User: How does an antibody grip a mostly helical surface where leucines and valines lie among acidic side chains and arginines? The target is a DNA binding HTH domain-containing protein from Acidobacteriota, and the binder is an Fv.

Target: MSPTNVEERRAALRALGDALGNVADALLDRGLQLDEALNVFEVRYVRSAVARHRGNLSQAAAALGIHRNTLRSKLQRNGQRTRKGA

Starting design: VH: QVQLVESGPEMRKPGESLKISCKTSGYNSKIKDLAWVRQLPGKGLQWMGIILPDLSFIRYHPSVQGHVTMSTDSSLTTAYLQWSSLKASDTGIYYCARLETDGTRVKGLGSWGQGTLVTVSS VL: DIQLTQSPDSLAVSLGERATINCKSSQSVYSSHTGKNDLAWYQHKSGQPPKLLFFWASTRASGVSDRFSGSGSGTDFTLTIDNLQAEDVALYYCQHYLGRNWNFGQGTKLEIK

Predicted starting complex, target first:
Amino acid sequence: MSPTNVEERRAALRALGDALGNVADALLDRGLQLDEALNVFEVRYVRSAVARHRGNLSQAAAALGIHRNTLRSKLQRNGQRTRKGA
Amino acid sequence: QVQLVESGPEMRKPGESLKISCKTSGYNSKIKDLAWVRQLPGKGLQWMGIILPDLSFIRYHPSVQGHVTMSTDSSLTTAYLQWSSLKASDTGIYYCARLETDGTRVKGLGSWGQGTLVTVSS
Amino acid sequence: DIQLTQSPDSLAVSLGERATINCKSSQSVYSSHTGKNDLAWYQHKSGQPPKLLFFWASTRASGVSDRFSGSGSGTDFTLTIDNLQAEDVALYYCQHYLGRNWNFGQGTKLEIK
């Protein structure tokens, strides 16, 4: 592996760490407790996995390392926001 | 500037339900981060809670937790405040207000709706 | 929870004079995450929604006259209105937005003497 590829990977990891730090600061500024902050991240991560698999819950659940029924349950819990029909 | 437009005045009896609304009137119509603030008779302003639509997150002030519900529509153009069972002590003016930010930092409540008068009496 | 106490509860000041409104918090409203005091001031005139005057204690909101100033840090904050005008008659509130439960002060009524 070339030195350039190692430096690019290190830079990407630092940028990811900075982004996570910015998210943490934003949630702390808004007064979220730890379990609330973890739930916000979980909902978005789960939704991203489902989108990545074009809505296929079985494939998304496999990628997340959880059972499909667990994934369905997490999708129905949308943080503290009430689901509203269109 | 974004305008927040609230639903009209409401009159109800104790025990009745009610849902009031707040929405943007500009061409960029998403509601963004929003607070509800009330003024009860003879009292000052009281923060009721915030809704962060993009994070699917709502926080209630303890004084209203379990008594009111905050929500949005699926298009994120309208925010709602609702009661399943009103009390006479809910009589007051209810404002929605946009949470202003600089990046991640909060700058208070910059844009306010005109207020919804809610009257609850026998 | 952080409580905010304003003083005085009401104030009468002659036109052209200076009005001073104090806000004291029960604990510091300084945020180490932002490096700011998470305190705002609002003007609330009868028949209108509240108007943001200052945020971060001393930063003027857009459209606010330079006759107004905000100052203070930690637990003690001041709103000052110089050269008082008739249109300044209103209720004034401080508000903190640090942590989980945000609160307003009880308000200060400003009148013309």
């Amino acid at each position: 592996m070339s030195p350039t590829n190692v430096e690019e990977r290190r830079a990407a990891l630092r940028a990811l760490g900075d982004a996570l730090g910015n998210v943490a600061d934003a949630l702390l500024d808004r007064g979220l407790q730890l379990d609330e902050a973890l739930n916000v991240f979980e909902v978005r991560y789960v939704r991203s996995a489902v989108a990545r698999h074009r809505g296929n819950l079985s494939q998304a659940a496999a990628a997340l390392g959880i059972h499909r029924n667990t994934l369905r349950s997490k999708l129905q819990r949308n943080g503290q926001r009430t689901r509203k029909g269109a | 500037q974004v305008q927040l437009v609230e639903s009209g005045p409401e009159m109800r009896k104790p025990g009745e339900s009610l849902k009031i609304s707040c929405k943007t009137s500009g061409y960029n119509s998403k509601i963004k981060d929003l607070a509800w603030v009330r003024q009860l008779p003879g009292k000052g302003l009281q923060w009721m809670g915030i809704i962060l639509p993009d994070l699917s997150f709502i926080r209630y002030h303890p004084s209203v937790q379990g008594h009111v519900t905050m929500s949005t529509d699926s298009s994120l153009t309208t925010a709602y405040l609702q009661w399943s069972s009103l009390k006479a002590s809910d009589t007051g003016i209810y404002y929605c207000a946009r949470l202003e930010t600089d990046g991640t930092r909060v700058k208070g409540l910059g844009s306010w709706g005109q207020g919804t008068l809610v009257t609850v009496s026998s | 929870d952080i409580q905010l106490t304003q003083s005085p509860d009401s104030l009468a000041v002659s036109l052209g004079e200076r009005a001073t409104i104090n806000c004291k918090s029960s604990q510091s409203v300084y945020s180490s995450h932002t490096g700011k005091n998470d305190l705002a001031w609002y003007q609330h005139k009868s028949g209108q929604p509240p108007k943001l005057l200052f945020f971060w204690a001393s930063t003027r909101a857009s459209g606010v006259s330079d006759r107004f100033s905000g100052s203070g840090s930690g637990t003690d904050f001041t709103l000052t209105i110089d050269n008082l005008q008739a249109e300044d008659v209103a209720l004034y509130y401080c508000q903190h937005y640090l942590g989980r439960n945000w609160n307003f002060g009880q308000g200060t009524k400003l009148e013309i003497k």

Advisor: It has to cover the nonpolar groups while leaving the charges either paired or in water. Every structure and outcome here reflects a computed view of that interface, not a laboratory measurement. Numbering is sequential along each chain. Binder residues are marked heavy or light, the rest are the target's, and the parent sequence is the best design so far.

User: Does heavy S56P with light R100N improve complementarity at the interface?

Advisor: No, predicted binding is about the same, so the parent sequence stays. In CDR-H2, heavy P56 rests against V43, where serine only grazed the target. In CDR-L3, light N100 touches G31 but gives up arginine's backbone hydrogen bond there and its salt bridge to E36. The pose shifts, and gains may offset losses.

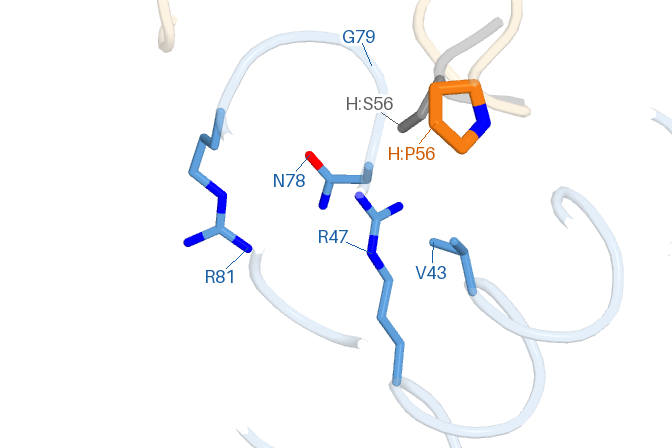
Heavy S56P near V43 and R47, with the old side chain gray, the new one orange and target residues blue. Here and below, any dashes link polar atoms that lie close in one sampled model; the text follows the consensus of the predictions, so the two can differ.

User: Would heavy I58F with light R100F be a gain or a loss?

Advisor: A predicted loss. In the parent sequence, heavy I58 meets Q80 and light R100 engages G31, Q33 and E36. Phenylalanine cannot replace arginine's polar bonds, but the mutant has no reliable pose, so the cause is uncertain.

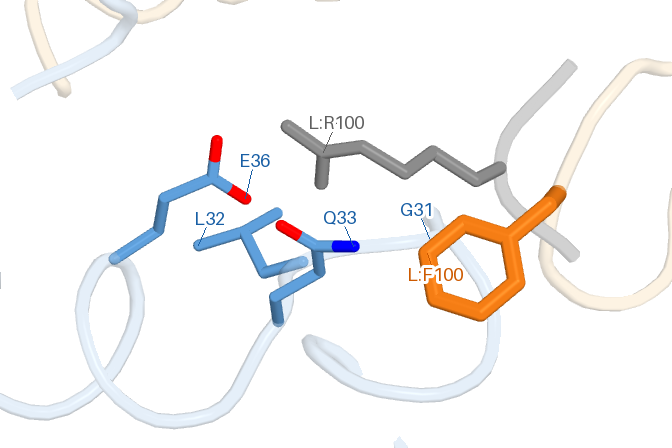
Light R100F beside G31, Q33 and E36.

User: Does heavy L52R with heavy L55S compromise binding?

Advisor: Yes, it is predicted to. These CDR-H2 leucines lie against R30 and V40, respectively. The mutant cannot be placed with confidence, though arginine may repel R30 and serine may leave V40 uncovered.

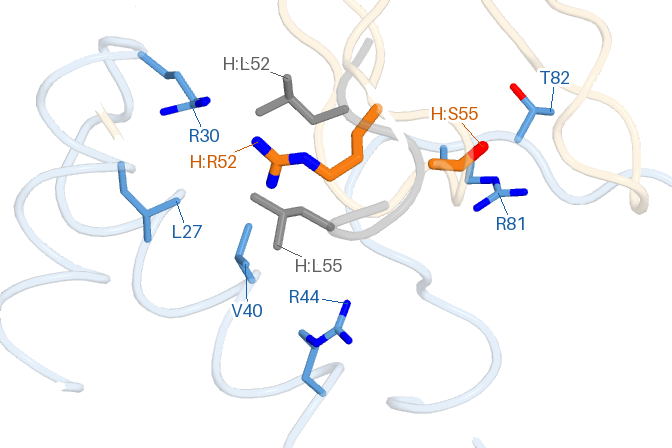
Heavy L52R and L55S laid onto the parent's pose, near L27, R30 and V40.

User: Is light S31N with light R100T likely to be harmful?

Advisor: No, it is modelled as neutral and is not kept. Light N31 in CDR-L1 turns a faint contact with D29 into a hydrogen bond. Light T100 keeps the bond to G31's backbone but loses the E36 salt bridge. In the shifted pose, these may balance out.

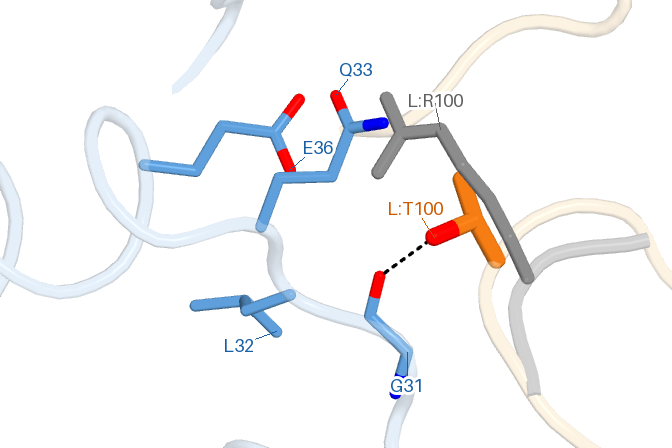
Light R100T beside G31, Q33 and E36.

User: How does heavy F57H stack up against the parent sequence?

Advisor: Ahead of it in predicted binding, so it becomes the parent sequence. Heavy H57 keeps phenylalanine's contacts with L32 and E36 but leaves V40. The pose shifts, breaking heavy D33's salt bridge to R30 while light S31, L98 and G99 engage D29. A smaller, more polar ring may suit the acidic E36 and let the light chain settle closer.

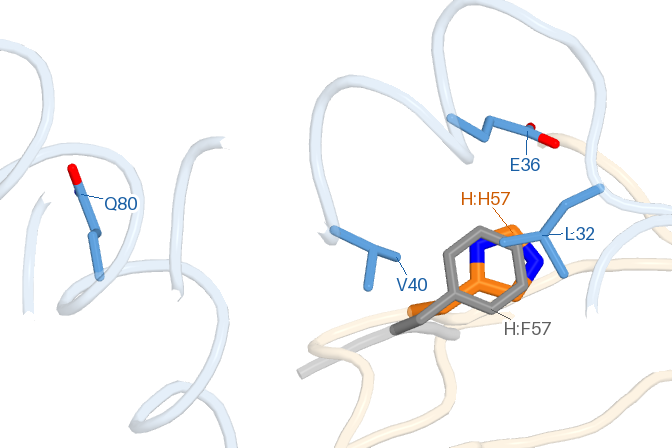
Heavy F57H among L32, E36 and V40.

User: Does light G99A with light R100F improve complementarity?

Advisor: No, predicted binding worsens sharply. Light G99 makes backbone hydrogen bonds with D29 and G31, while light R100 pairs with E36. No dependable pose emerges for the mutant. Alanine may distort the loop, and phenylalanine removes the charge, but their effects cannot be separated.

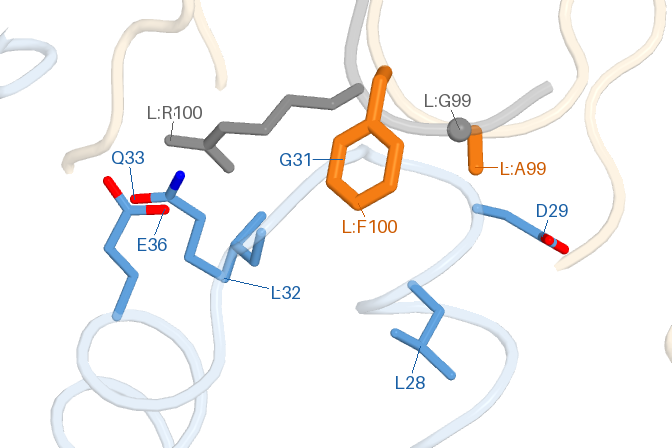
Light G99A and R100F near D29, G31 and E36.

User: Would heavy L52F with heavy V106L be a gain or a loss?

Advisor: A predicted gain, and both carry forward. Heavy F52 lies against R30, which leucine scarcely reached in this pose, and heavy L106 in CDR-H3 keeps valine's contact with it. Heavy R59 adds a hydrogen bond to G31's backbone. An aromatic face is a plausible partner for arginine, though either change could contribute.

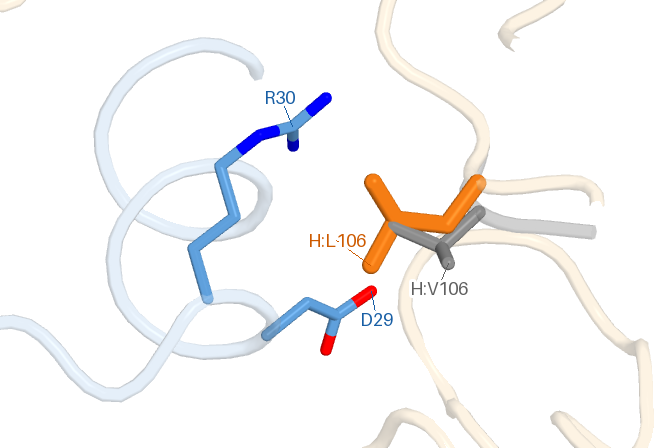
Heavy V106L beside D29 and R30.

User: Does heavy D54E with heavy L106V compromise binding?

Advisor: No, it roughly matches the parent sequence in the predictions and is not adopted. The longer heavy E54 keeps the backbone hydrogen bond with R44 and adds a salt bridge, while the shorter heavy V106 nearly loses R30. One may pay for the other.

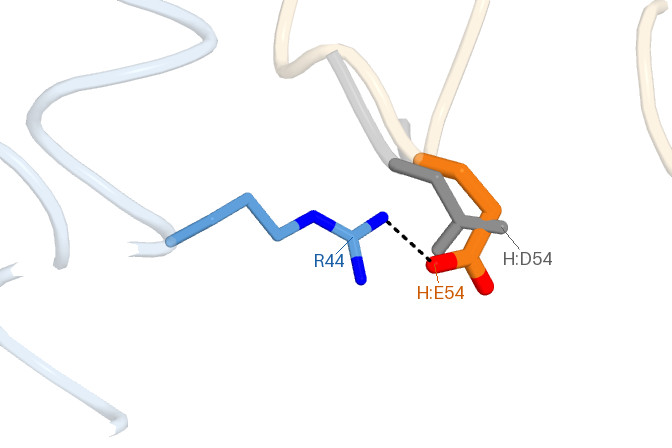
Heavy D54E beside R44.

User: Is light H33R with light R100I likely to be harmful?

Advisor: Yes, it is expected to be very harmful. Light H33 spreads across N22, D25, A26 and D29, whereas arginine touches D25 and forms a salt bridge with D29. Light I100 loses the polar bonds to G31 and E36, and light S31 and L98 let go of D29. New charge pairing apparently cannot make up for this.

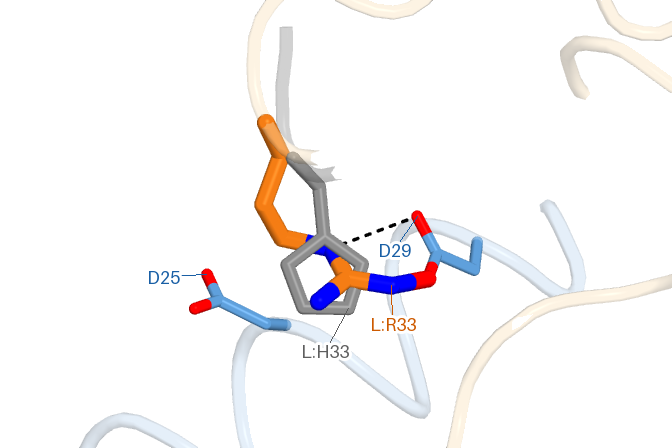
Light H33R near D25 and D29, with the old binder laid onto the new pose.

User: How does heavy I58R with light T34S stack up?

Advisor: Roughly level in predicted binding, so the parent sequence stays. Heavy R58 trades isoleucine's contact with T82 for a glancing one with K84, and light position 34 only skims D29 either way. Both positions seem peripheral.

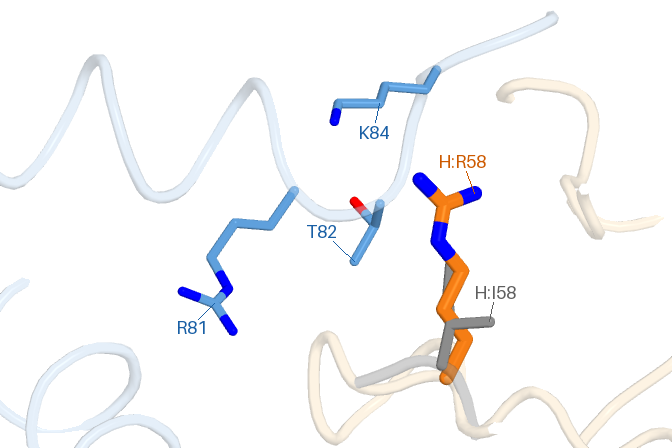
Heavy I58R near R81, T82 and K84.

User: Does light H33Q with light L98Y improve complementarity?

Advisor: No, computed binding worsens. Light Q33 meets L28 in place of histidine's broad patch, and light Y98 loses leucine's contact with D29 without finding a steady replacement. The pose shifts, and heavy R59 loses its bond to R30's backbone. The original pair probably fits around D29 better.

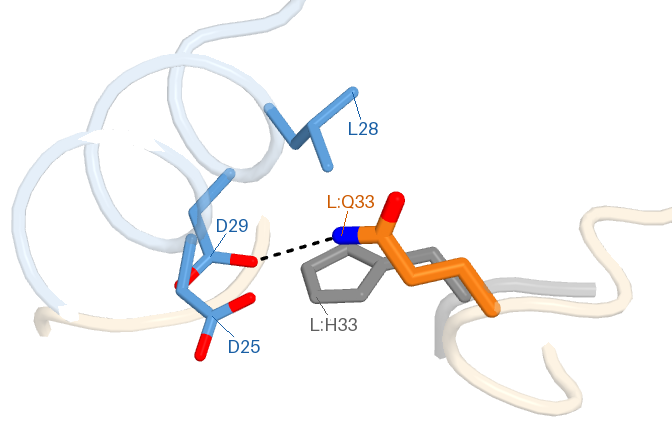
Light H33Q near D25, L28 and D29, with the old binder laid onto the new pose.

User: Would heavy L55E be a gain or a loss?

Advisor: A large predicted loss. Heavy L55 covers the nonpolar L27 and V40. The mutant's pose is uncertain, but burying a carboxylate there would probably cost it water without supplying a partner.

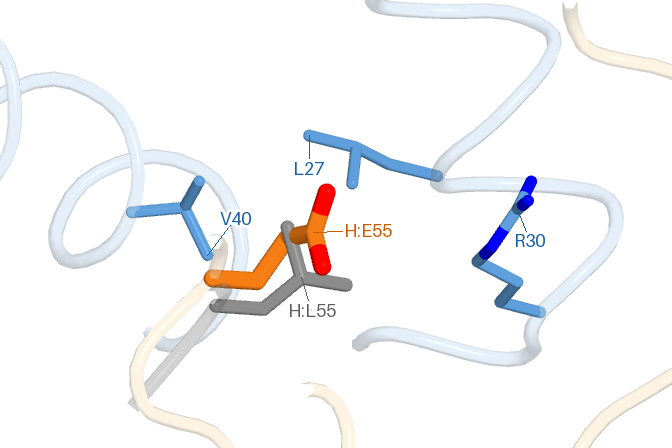
Heavy L55E among L27, R30 and V40.

User: Does heavy P53A with heavy S56P compromise binding?

Advisor: No, it is a predicted improvement, and both join the parent sequence. Heavy P53 only brushed T82, and alanine makes no lasting contact. Heavy P56 exchanges serine's contact with R81 for one with V43, and heavy L55 gains a backbone hydrogen bond with R44. Moving the proline may shape CDR-H2 to the helix. Heavy S56P appeared earlier in a neutral mutant, so context seems to matter.

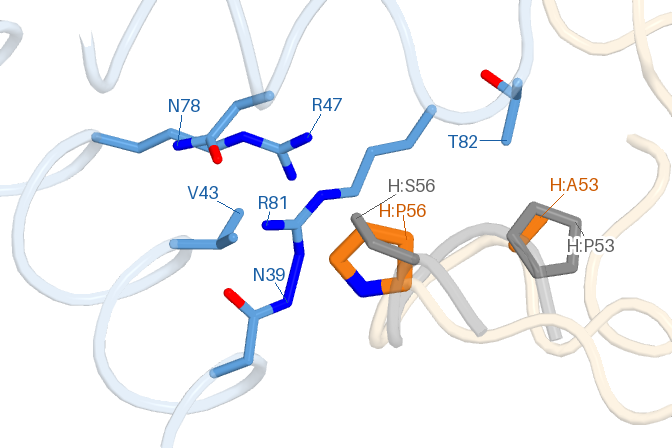
Heavy P53A and S56P near V43, R81 and T82.

User: Is heavy T101W with heavy T104W likely to be harmful?

Advisor: Yes, the predicted harm is severe. In CDR-H3, heavy W101 reaches R30, which threonine hardly touched. Heavy W104 meets D29 but loses the A26 contact and the backbone hydrogen bond with R30. The pose shifts and heavy L106 leaves R30, suggesting too much bulk.

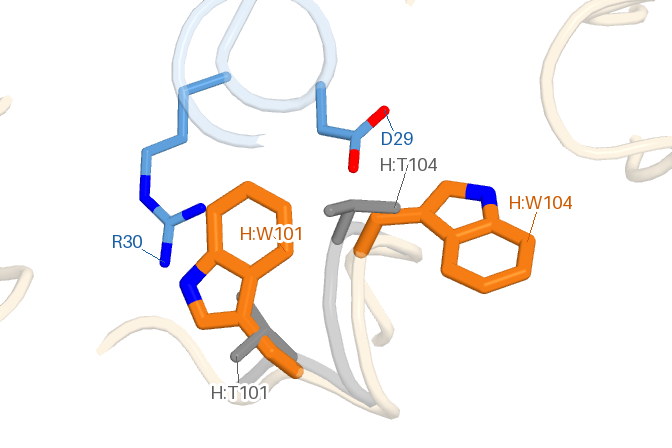
Heavy T101W and T104W near D29 and R30, with the old binder laid onto the new pose.

User: How does heavy D54N with light S31E compare with the parent sequence?

Advisor: About level in modelled binding, and neither is kept. Heavy N54 retains the backbone hydrogen bond with R44, which needs no charge. Light E31 replaces a hydrogen bond to D29 with a nearby like charge, and light L98 and G99 lose their hold on D29. The contacts do not explain why this costs so little.

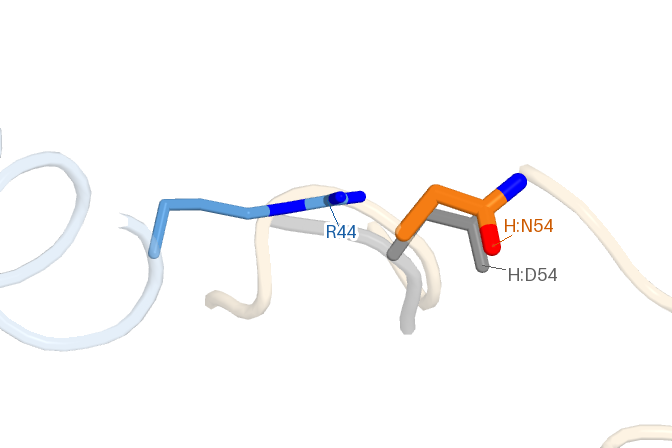
Heavy D54N beside R44.

User: Does heavy R59Y improve complementarity?

Advisor: No, predicted binding becomes much worse. Heavy R59 in CDR-H2 hydrogen bonds to the backbone of R30 and G31, whereas tyrosine just leans on L32. Heavy L55, P56 and H57 also lose contacts. Arginine's reach and hydrogen bond donors probably suit the exposed backbone where the target's helix ends.

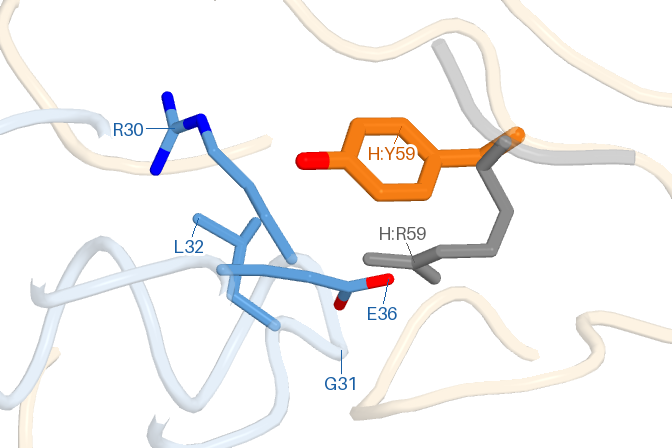
Heavy R59Y near R30, G31 and L32.

User: Would heavy L55F be a gain or a loss?

Advisor: A predicted loss. Heavy F55 keeps leucine's contacts with L27, V40 and R44 and adds R30, but light S31 and L98 lose D29. The larger ring may disturb the fit across the interface.

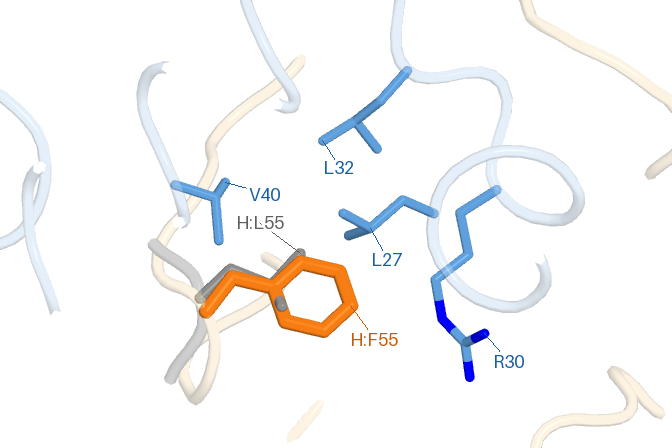
Heavy L55F among L27, R30, L32 and V40.

User: Which design comes out best overall?

Advisor: The one carrying heavy L52F, P53A, S56P, F57H and V106L, with the light chain unchanged. Its predicted binding is far better than the starting design's, and its interface is modelled with confidence.

Final design: VH: QVQLVESGPEMRKPGESLKISCKTSGYNSKIKDLAWVRQLPGKGLQWMGIIFADLPHIRYHPSVQGHVTMSTDSSLTTAYLQWSSLKASDTGIYYCARLETDGTRLKGLGSWGQGTLVTVSS VL: DIQLTQSPDSLAVSLGERATINCKSSQSVYSSHTGKNDLAWYQHKSGQPPKLLFFWASTRASGVSDRFSGSGSGTDFTLTIDNLQAEDVALYYCQHYLGRNWNFGQGTKLEIK

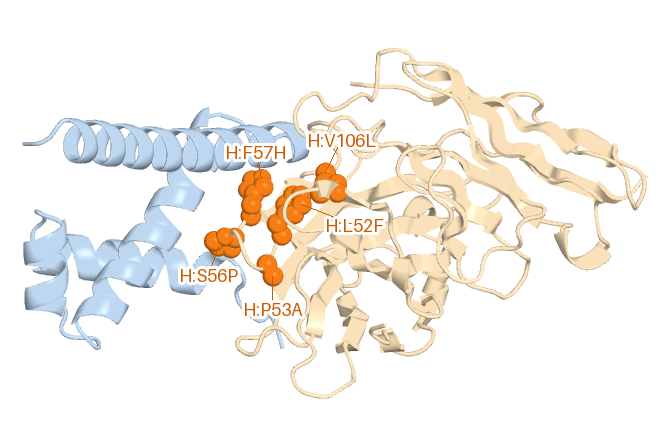
The final complex, with the target pale blue, the binder pale orange and side chains that differ from the start as orange spheres.

User: What does this target want from a binder?

Advisor: The predictions favor a medium-sized aliphatic side chain against L27 and V40 (heavy L55), a small polar ring beside L32 and E36 (heavy H57), and an arginine bonding to the backbone of R30 and G31 (heavy R59). Single changes support each of these.

Paired changes give less certain support to heavy F52 and L106 around R30, and to heavy P56 on V43 together with heavy A53. They also favor keeping light H33, L98 and G99 around D29. Light position 100 seems to want a polar residue: arginine pairs with E36, but mutants with asparagine or threonine hold level.

The predictions argue against charge or extra bulk at heavy 55 and tyrosine at heavy 59. More tentatively, they disfavor hydrophobic residues at light 100 and a pair of large rings in place of the compact heavy T101 and T104.